# Nanobody mutations against a Sutterellaceae CobQ/CobB/MinD/ParA domain protein

The nanobody covers a surface of helices and adjoining loops on its target, a CobQ/CobB/MinD/ParA nucleotide binding domain protein from Sutterellaceae. The helices present aliphatic side chains, a tyrosine and a lysine, while one loop carries an asparagine, a proline and a glutamate in succession. Every structure and outcome described here is computed, and none is measured in an experiment.

Target sequence: MKKISIMNQKGGVGKSMLASQFAFYCALKLNLHVLFVDLDQQGNSTKVLRSSGLAKQSAKTAGQLIYNGGTIPEKDEFLIVGADPLLAHLESEGKASYNKFIKNFYLTLNEIKENYDVCIFDTSPTPDVRAVCALALSDYAISPIELNQEALDGVQALYKDIEKVQAINPELNFLGLLPNRVVSNPFQKENLRDLVLAYGKILLKGSDGKAVCIPSRSAISEAQAQGRPVWTGDKSTAEKVWREIRRVFEALAQAMCLESRAVEIIKEE

Starting nanobody: QLQLVESGGGLVQAGGSMRLSCAASINILLLYVGWHRQAPGKQRELVAKIMFDDTDYADSVKGRFTISRDNTKNTVYLQMNSLKVEDTAVYYCAAEGLNTGKEGWGQGTQVTVSS

A model of the two together, with the target as the first chain:
């Protein structure tokens, strides 16, 4: 089971969209067994995935498993471990509890690791014990970023947080930054140039070695609101949006060394 | 990378006590750490192991040996009490990363129990 954390930057820049849509991609395009763990107490990703009817929600919740430990009894191939109110209280237990929470989470996930190909953590909105637990147990991390000055100013702080977690998980591979909600205007072009000058080696890259990005499209927001894969719905709109974001998901899957499961030949007939 | 350095070995009389230390080059929280020993002419055997706060022991050392860890010092300890001549061996610290399965071994420390 390969594990990835979708990190949050200040400003709420499409973490839940990236996490939920990549989960759909892994499950439906790659035919992978997907475990989705929602660490954001607002539960936006859980709502998207559950509303689709494509994933089952576990009776176990993320805050309960981190705080108390336990097992995930479900064996569904696309499973959500949803957010709960206890997530917001984990930080109040103090830093002495971090090792206990990491242990509880490790034991739970290790017990089921043979049932899933990929685990996706939608991390907390703030860099706290929830984000530390996810990153300590992850193989990969990625951070969506919006091209504005607040997000660019936050990049160094993001790197310091990654370095702190790499002290306890030195195998954590930060896959990089992923520009999100990209529009063509002079302000964003300047901010992208500054990002490339300062941090250009850390942008997620496609197979052609060029940076990938997620464009600003109302169809993406609509798919999220409707709880569906972005490539579904109206045929012409779905095909256009899929052409634009497929490169992102292919690049991410390649960086994680994810491979499709064999497709049943009978289904293609 | 993962480096392990054992210390605390030496000569001790039967019935005595000794503590071995294994210092890790990285945080030990996500390590599965074990003490192994090899007596002259014998195969290496697992003595004790620890993962988080969960411990396990070989039957030959239960009740006499205690494995523990100090996360603040990145160090794992083996407290050996009521030592017997049969405990004479080279003791090795070994660890495995919980996420990656990558292994590391120390160079070993000699424990000699005299009658």
């Amino acid at each position: 089971m390969k594990k990835i954390s979708i990190m949050n930057q200040k400003g709420g820049v499409g973490k839940s969209m990236l996490a939920s849509q990549f989960a759909f991609y892994c499950a439906l395009k790659l035919n992978l067994h997907v475990l989705f763990v929602d660490l954001d107490q607002q539960g936006n990703s859980t709502k998207v995935l559950r509303s689709s009817g494509l994933a089952k929600q576990s009776a176990k919740t993320a805050g309960q498993l981190i705080y108390n430990g336990g097992t995930i009894p479900e064996k569904d191939e696309f499973l959500i471990v949803g957010a709960d109110p206890l997530l917001a209280h984990l930080e109040s237990e103090g830093k002495a509890s971090y090792n206990k929470f990491i242990k509880n989470f490790y034991l739970t996930l290790n017990e089921i690791k043979e049932n899933y190909d990929v685990c996706i953590f939608d991390t907390s909105p703030t860099p706290d014990v929830r984000a530390v637990c996810a990153l300590a147990l992850s193989d990969y991390a990625i951070s969506p970023i919006e091209l504005n000055q607040e997000a660019l100013d936050g990049v160094q702080a993001l790197y310091k947080d990654i370095e702190k977690v790499q002290a306890i998980n030195p195998e954590l591979n930060f896959l990089g930054l992923l520009p999100n909600r990209v529009v063509s205007n002079p302000f964003q072009k300047e901010n992208l140039r500054d990002l490339v000058l300062a941090y250009g080696k850390i942008l997620l890259k496609g197979s052609d070695g060029k940076a990938v990005c997620i464009p600003s499209r109302s169809a993406i927001s609509e798919a999220q609101a409707q709880g569906r894969p972005v490539w579904t719905g109206d045929k012409s709109t779905a095909e256009k949006v899929w052409r634009e974001i497929r490169r992102v998901f292919e690049a991410l899957a390649q960086a994680m060394c994810l491979e499709s499961r064999a497709v049943e030949i009978i289904k293609e007939e | 990378q993962l480096q392990l350095v054992e210390s605390g070995g030496g000569l001790v009389q039967a019935g005595g006590s000794m503590r071995l230390s294994c210092a890790a080059s990285i945080n030990i929280l996500l390590l599965y750490v074990g003490w192994h020993r090899q007596a002259p002419g014998k195969q290496r055997e697992l003595v004790a192991k620890i993962m988080f706060d969960d411990t396990d022991y070989a039957d030959s050392v239960k009740g006499r040996f205690t494995i523990s860890r100090d996360n603040t010092k990145n160090t794992v300890y083996l407290q050996m009490n009521s030592l017997k001549v049969e405990d004479t061996a080279v003791y090795y610290c070994a660890a495995e990363g919980l996420n990656t399965g990558k292994e590391g071994w120390g160079q070993g420390t000699q424990v000699t129990v005299s009658s």

Each candidate is made from the template, the best design so far, and compared with it. All mutations are in the binder, whose binding loops are called CDR1, CDR2 and CDR3.

## L to M at position 30, N to Y at position 99, K to N at position 102

In CDR1, L30 rests against target A136, I168 and N169. In CDR3, binder N99 hydrogen-bonds to the backbone of target A136, and K102 forms a salt bridge with target E171.

The candidate scores far below the template and is dropped. It has no reliable placement on the target. Losing the backbone hydrogen bond is a plausible cause, but the effects of simultaneous mutations cannot be separated.

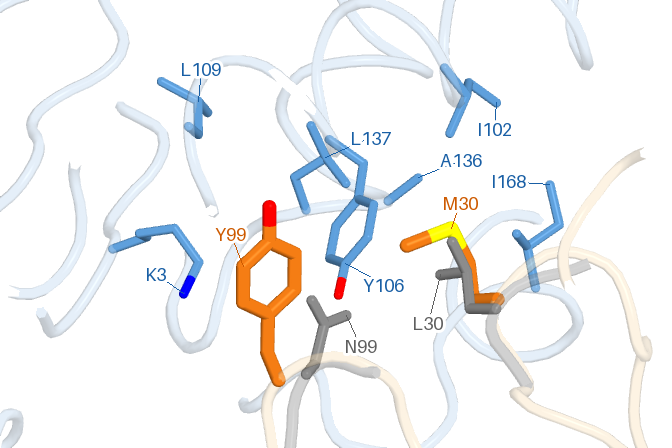
Mutations N to Y at position 99 and L to M at position 30 (old side chains gray, new ones orange), with target residues including A136, L137 and I168 in blue. Each close-up shows one of several predicted models, with close polar atoms joined by dashes; some don't hold up in repeat predictions, and the text doesn't count them.

## G to S at position 97

G97, in CDR3, has no consistent contact with the target.

The predicted effect is positive, and this candidate becomes the template. Serine makes no consistent contact either, although binder L30 now also touches target L137. Because glycine is unusually flexible, replacing it may help the loop hold a useful shape.

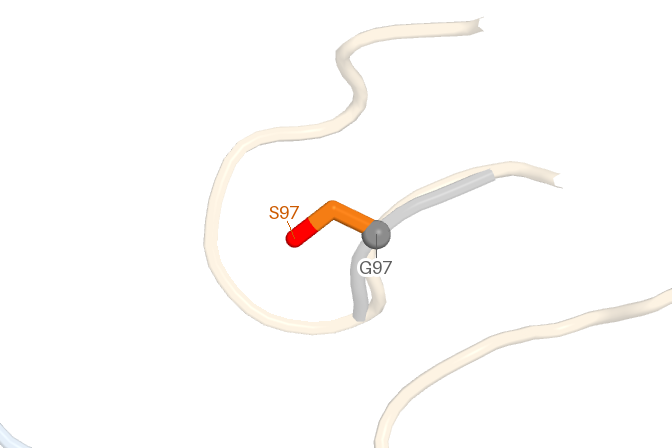
G to S at position 97, with no target residue near enough to draw.

## F to W at position 52

The ring of F52, in CDR2, lies against K103 and Y106 on a target helix.

Tryptophan has a strongly negative predicted effect, so F52 stays. No dependable pose emerges. Both residues are aromatic, but the larger indole may not fit where the phenyl ring does.

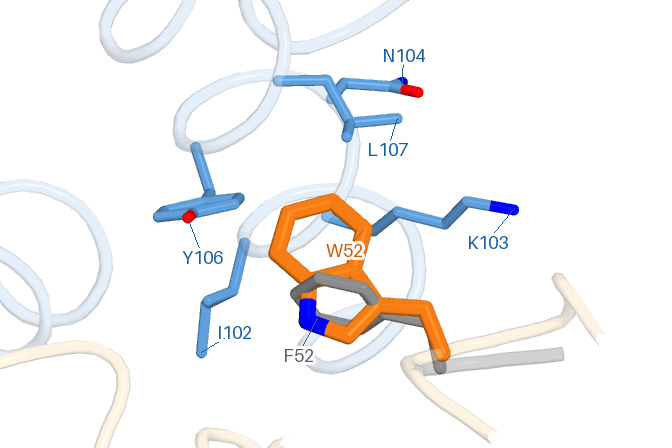
F to W at position 52, laid onto the template's pose near target I102, K103 and Y106.

## F to D at position 52

Here a short, acidic side chain replaces the same ring beside target K103 and Y106.

This candidate also scores far below the template, again without a trustworthy pose. Aspartate could in principle pair with the lysine, but it offers little nonpolar surface. Taken with the tryptophan result, this suggests that the site needs both hydrophobicity and a particular size.

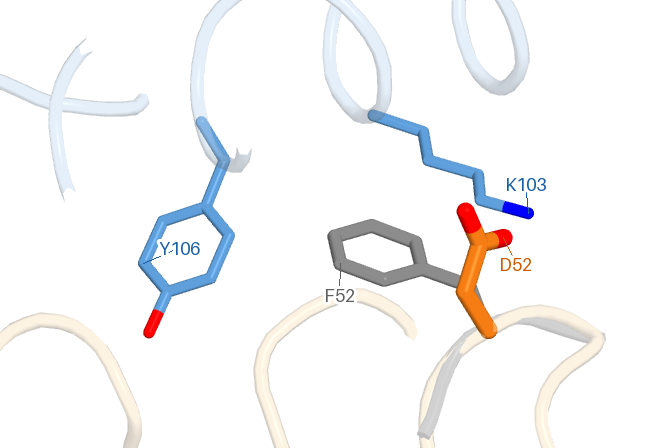
F to D at position 52, laid onto the template's pose beside target K103 and Y106.

## N to W at position 99

Binder N99, in CDR3, now hydrogen-bonds to target N169 as well as to the backbone of target A136.

The predicted effect is strongly negative, and asparagine is kept. The complex cannot be modelled with confidence. A compact amide can both donate and accept hydrogen bonds, a role that a bulky ring probably cannot fill. That reading also fits the earlier candidate with tyrosine here.

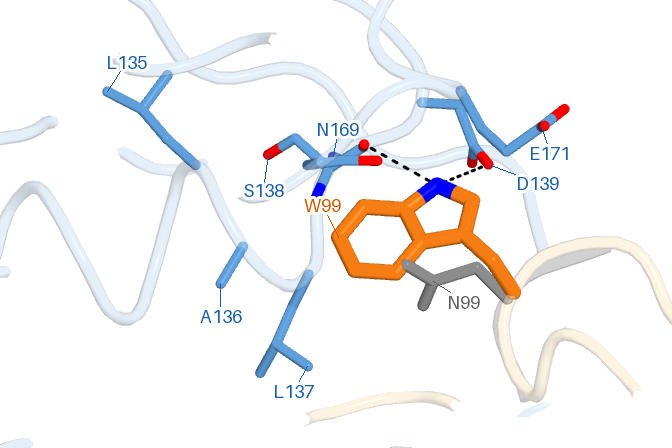
N to W at position 99, with target residues including A136, L137 and N169.

## I to R at position 26, L to F at position 29, K to R at position 102

In CDR1, I26 touches target P170, and L29 meets target N99 and I102. In CDR3, K102 pairs with target E171.

The combination scores above the template, and all three mutations carry forward. Binder R26 keeps the proline contact and adds a salt bridge to target E171, which binder R102 only grazes. F29 has the same partners as the leucine it replaces. Nearby, binder L30 gains contact with target N169 and loses it with L137 and I168.

Arginine's long chain can lie along a proline while its tip reaches a carboxylate, and phenylalanine may cover the helix more fully. Either could contribute, but neither is tested alone.

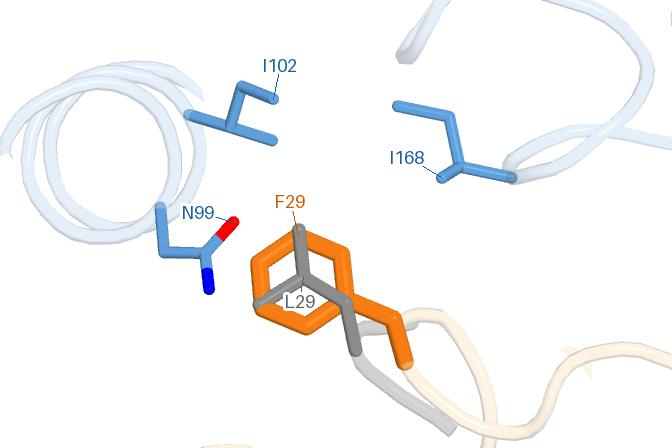
L to F at position 29, with target N99, I102 and I168.

## L to F at position 31

L31 belongs to CDR1 but makes no lasting contact with the target.

With phenylalanine, the candidate scores below the template and is set aside. The ring only brushes target E171, which explains little. Its bulk may disturb the neighbouring loop residues.

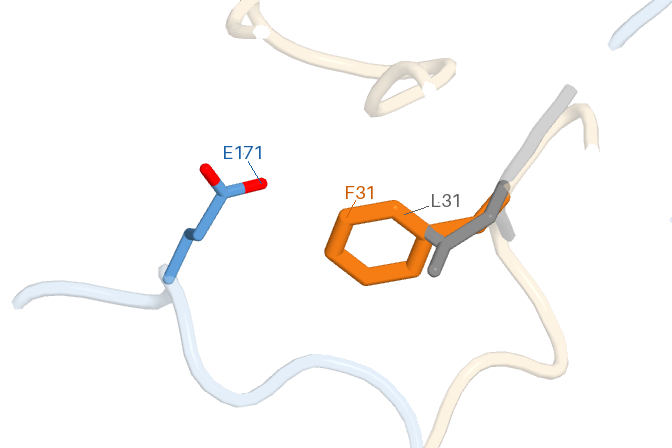
L to F at position 31, beside target E171.

## Y to A at position 32

Y32, next along CDR1, also lacks a regular partner on the target.

The predicted effect is positive, so A32 joins the template. Alanine gains no partner, and the contacts leave the improvement unexplained. One possibility is that removing a large ring gives the loops room to settle.

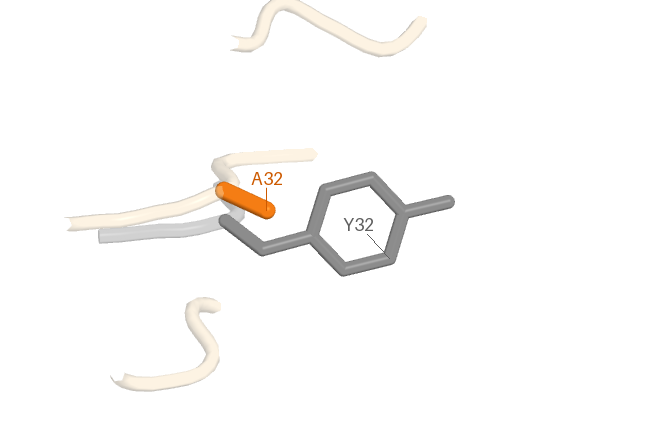
Y to A at position 32, with no target residue within drawing distance.

## L to Y at position 31, D to N at position 56, E to R at position 96

These binder residues sit in CDR1, CDR2 and CDR3 respectively, and none engages the target consistently.

Together the mutations have a negative predicted effect and are not kept. Y31 skims target P170 and E171, N56 and R96 remain without partners, and binder R26 loses its salt bridge to target E171. Since phenylalanine at 31 is also unfavorable, the aromatic ring is a reasonable suspect, though it is not isolated here.

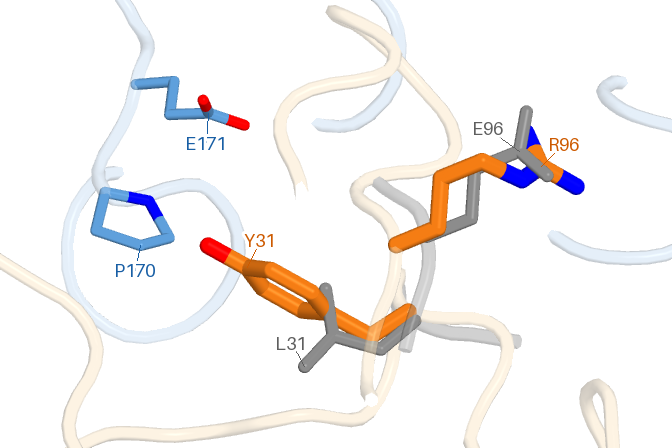
L to Y at position 31 and E to R at position 96, with target P170 and E171.

## N to L at position 27

N27, in CDR1, sits against target I168.

Leucine scores far below the template, so N27 remains. The new side chain still meets target I168 and also reaches A167, so the contacts do not account for the drop. Asparagine may support the loop's conformation in a way leucine cannot. Extra hydrophobic contact does not guarantee better predicted binding.

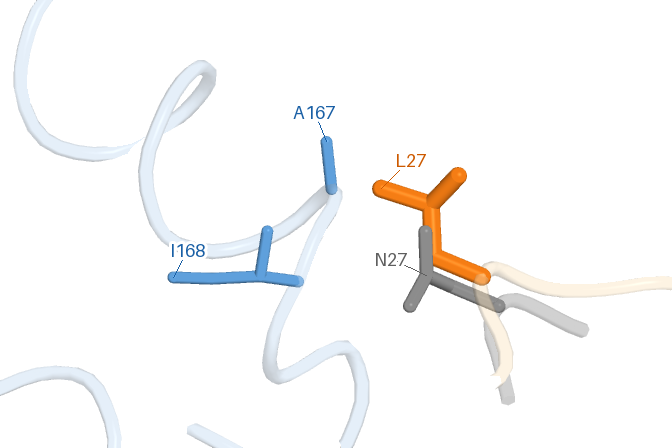
N to L at position 27, with target A167 and I168.

## R to Y at position 26, L to P at position 30, D to S at position 53

In CDR1, R26 lies along target P170 and pairs with E171, while L30 touches target A136 and N169. In CDR2, D53 forms a salt bridge with target K103.

The predicted effect is strongly negative, and the template stands. No convincing bound arrangement is found. The mutations remove charges that complement the target, and proline may distort the CDR1 backbone, but the share of each is unknown.

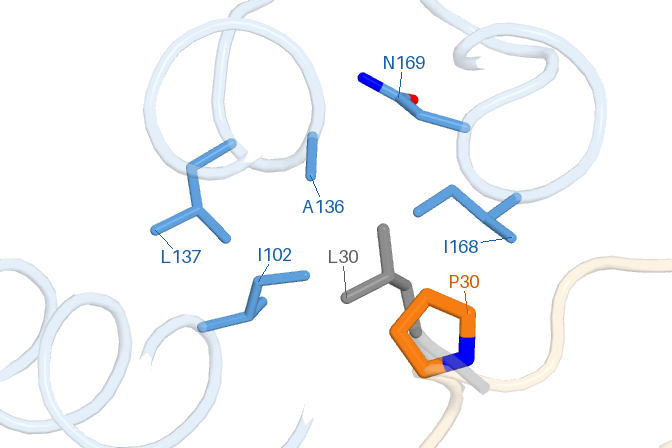
L to P at position 30, laid onto the template's pose near target A136, I168 and N169.

## T to S at position 100

T100, in CDR3, both hydrogen-bonds to target E171 and nestles against it.

This candidate scores about level with the template, which keeps threonine. Serine preserves the hydrogen bond but gives up the packing, suggesting that threonine's methyl group adds little.

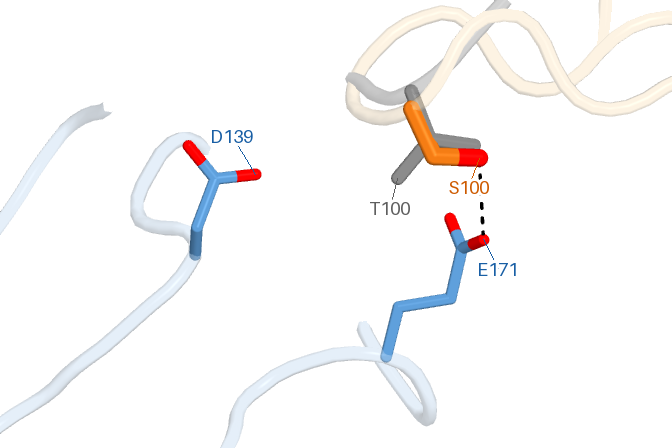
T to S at position 100, with target D139 and E171.

## R to S at position 102

R102, in CDR3, makes only glancing contact with target E171.

The predicted effect is neutral, and arginine stays. Serine's contact is similarly marginal. A positive charge seems dispensable here, perhaps because binder R26 already pairs with the glutamate.

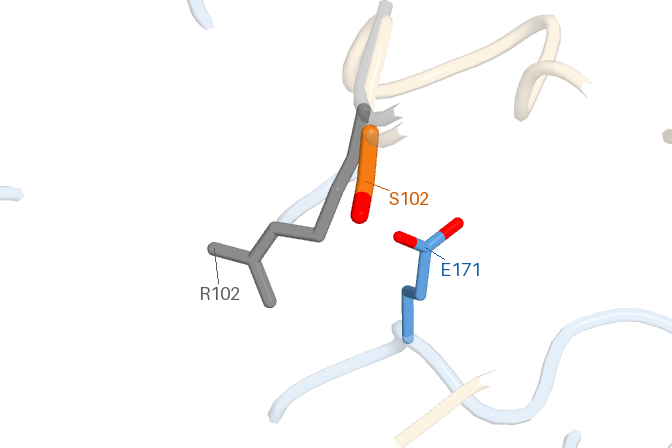
R to S at position 102, beside target E171.

## M to E at position 51, D to N at position 56, E to R at position 96

M51, in CDR2, lightly touches target Y106 and L107. Binder D56 and E96 have no stable partners on the target.

The candidate scores roughly even with the template and is not adopted. E51 is as peripheral as the methionine, and N56 and R96 gain no contacts. These positions appear tolerant, although opposing effects could cancel. The result adds to the suspicion that Y31 causes the drop seen earlier alongside N56 and R96.

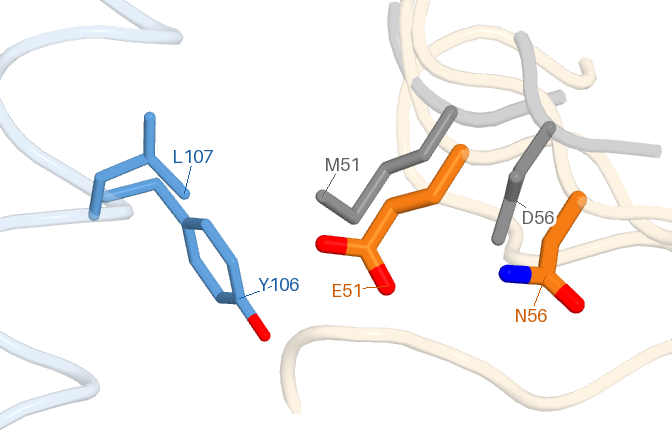
M to E at position 51 and D to N at position 56, with target Y106 and L107.

## The best design

The best of the series is the template that results from Y to A at position 32. It also carries I to R at position 26, L to F at position 29, G to S at position 97 and K to R at position 102.

Its sequence: QLQLVESGGGLVQAGGSMRLSCAASRNIFLLAVGWHRQAPGKQRELVAKIMFDDTDYADSVKGRFTISRDNTKNTVYLQMNSLKVEDTAVYYCAAESLNTGREGWGQGTQVTVSS

It scores far above the start, and its interface is predicted with confidence. In this model, binder S97 hydrogen-bonds to target E171, a contact not seen when the serine first enters.

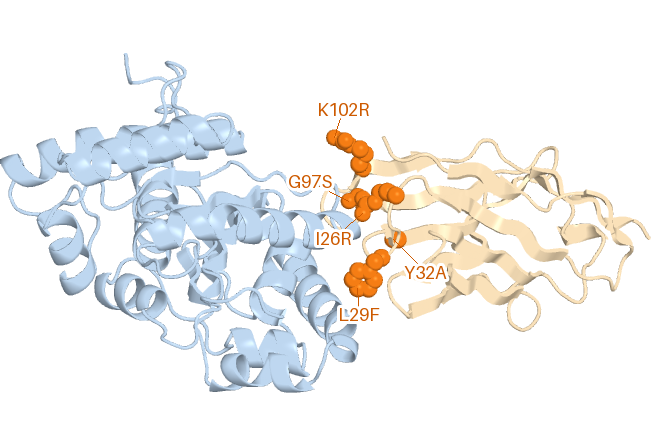
The whole final complex, with the target pale blue, the binder pale orange and side chains that differ from the start as orange spheres.

## What this target wants from a binder

Along the target's helices, the predictions favor fitted hydrophobic side chains: binder F52 against target K103 and Y106, binder L98 against Y106, binder F29 against target N99 and I102, and binder L30 against target A136. The binder's acidic D53 and D54 complement target K103.

Around the target loop from N169 to E171, they favor polar partners. These are a long, basic side chain at binder position 26, small hydroxyl-bearing residues at 97 and 100, and asparagine at 99, which also bonds to the backbone of target A136. Some of these preferences rest only on modelled contacts or combined mutations.

Elsewhere in the binder, the predictions prefer alanine to tyrosine at 32 and tolerate serine at 102. They argue against aromatic rings at 31 and, most strongly, against leucine at 27, tryptophan or aspartate at 52, and a bulky aromatic at 99.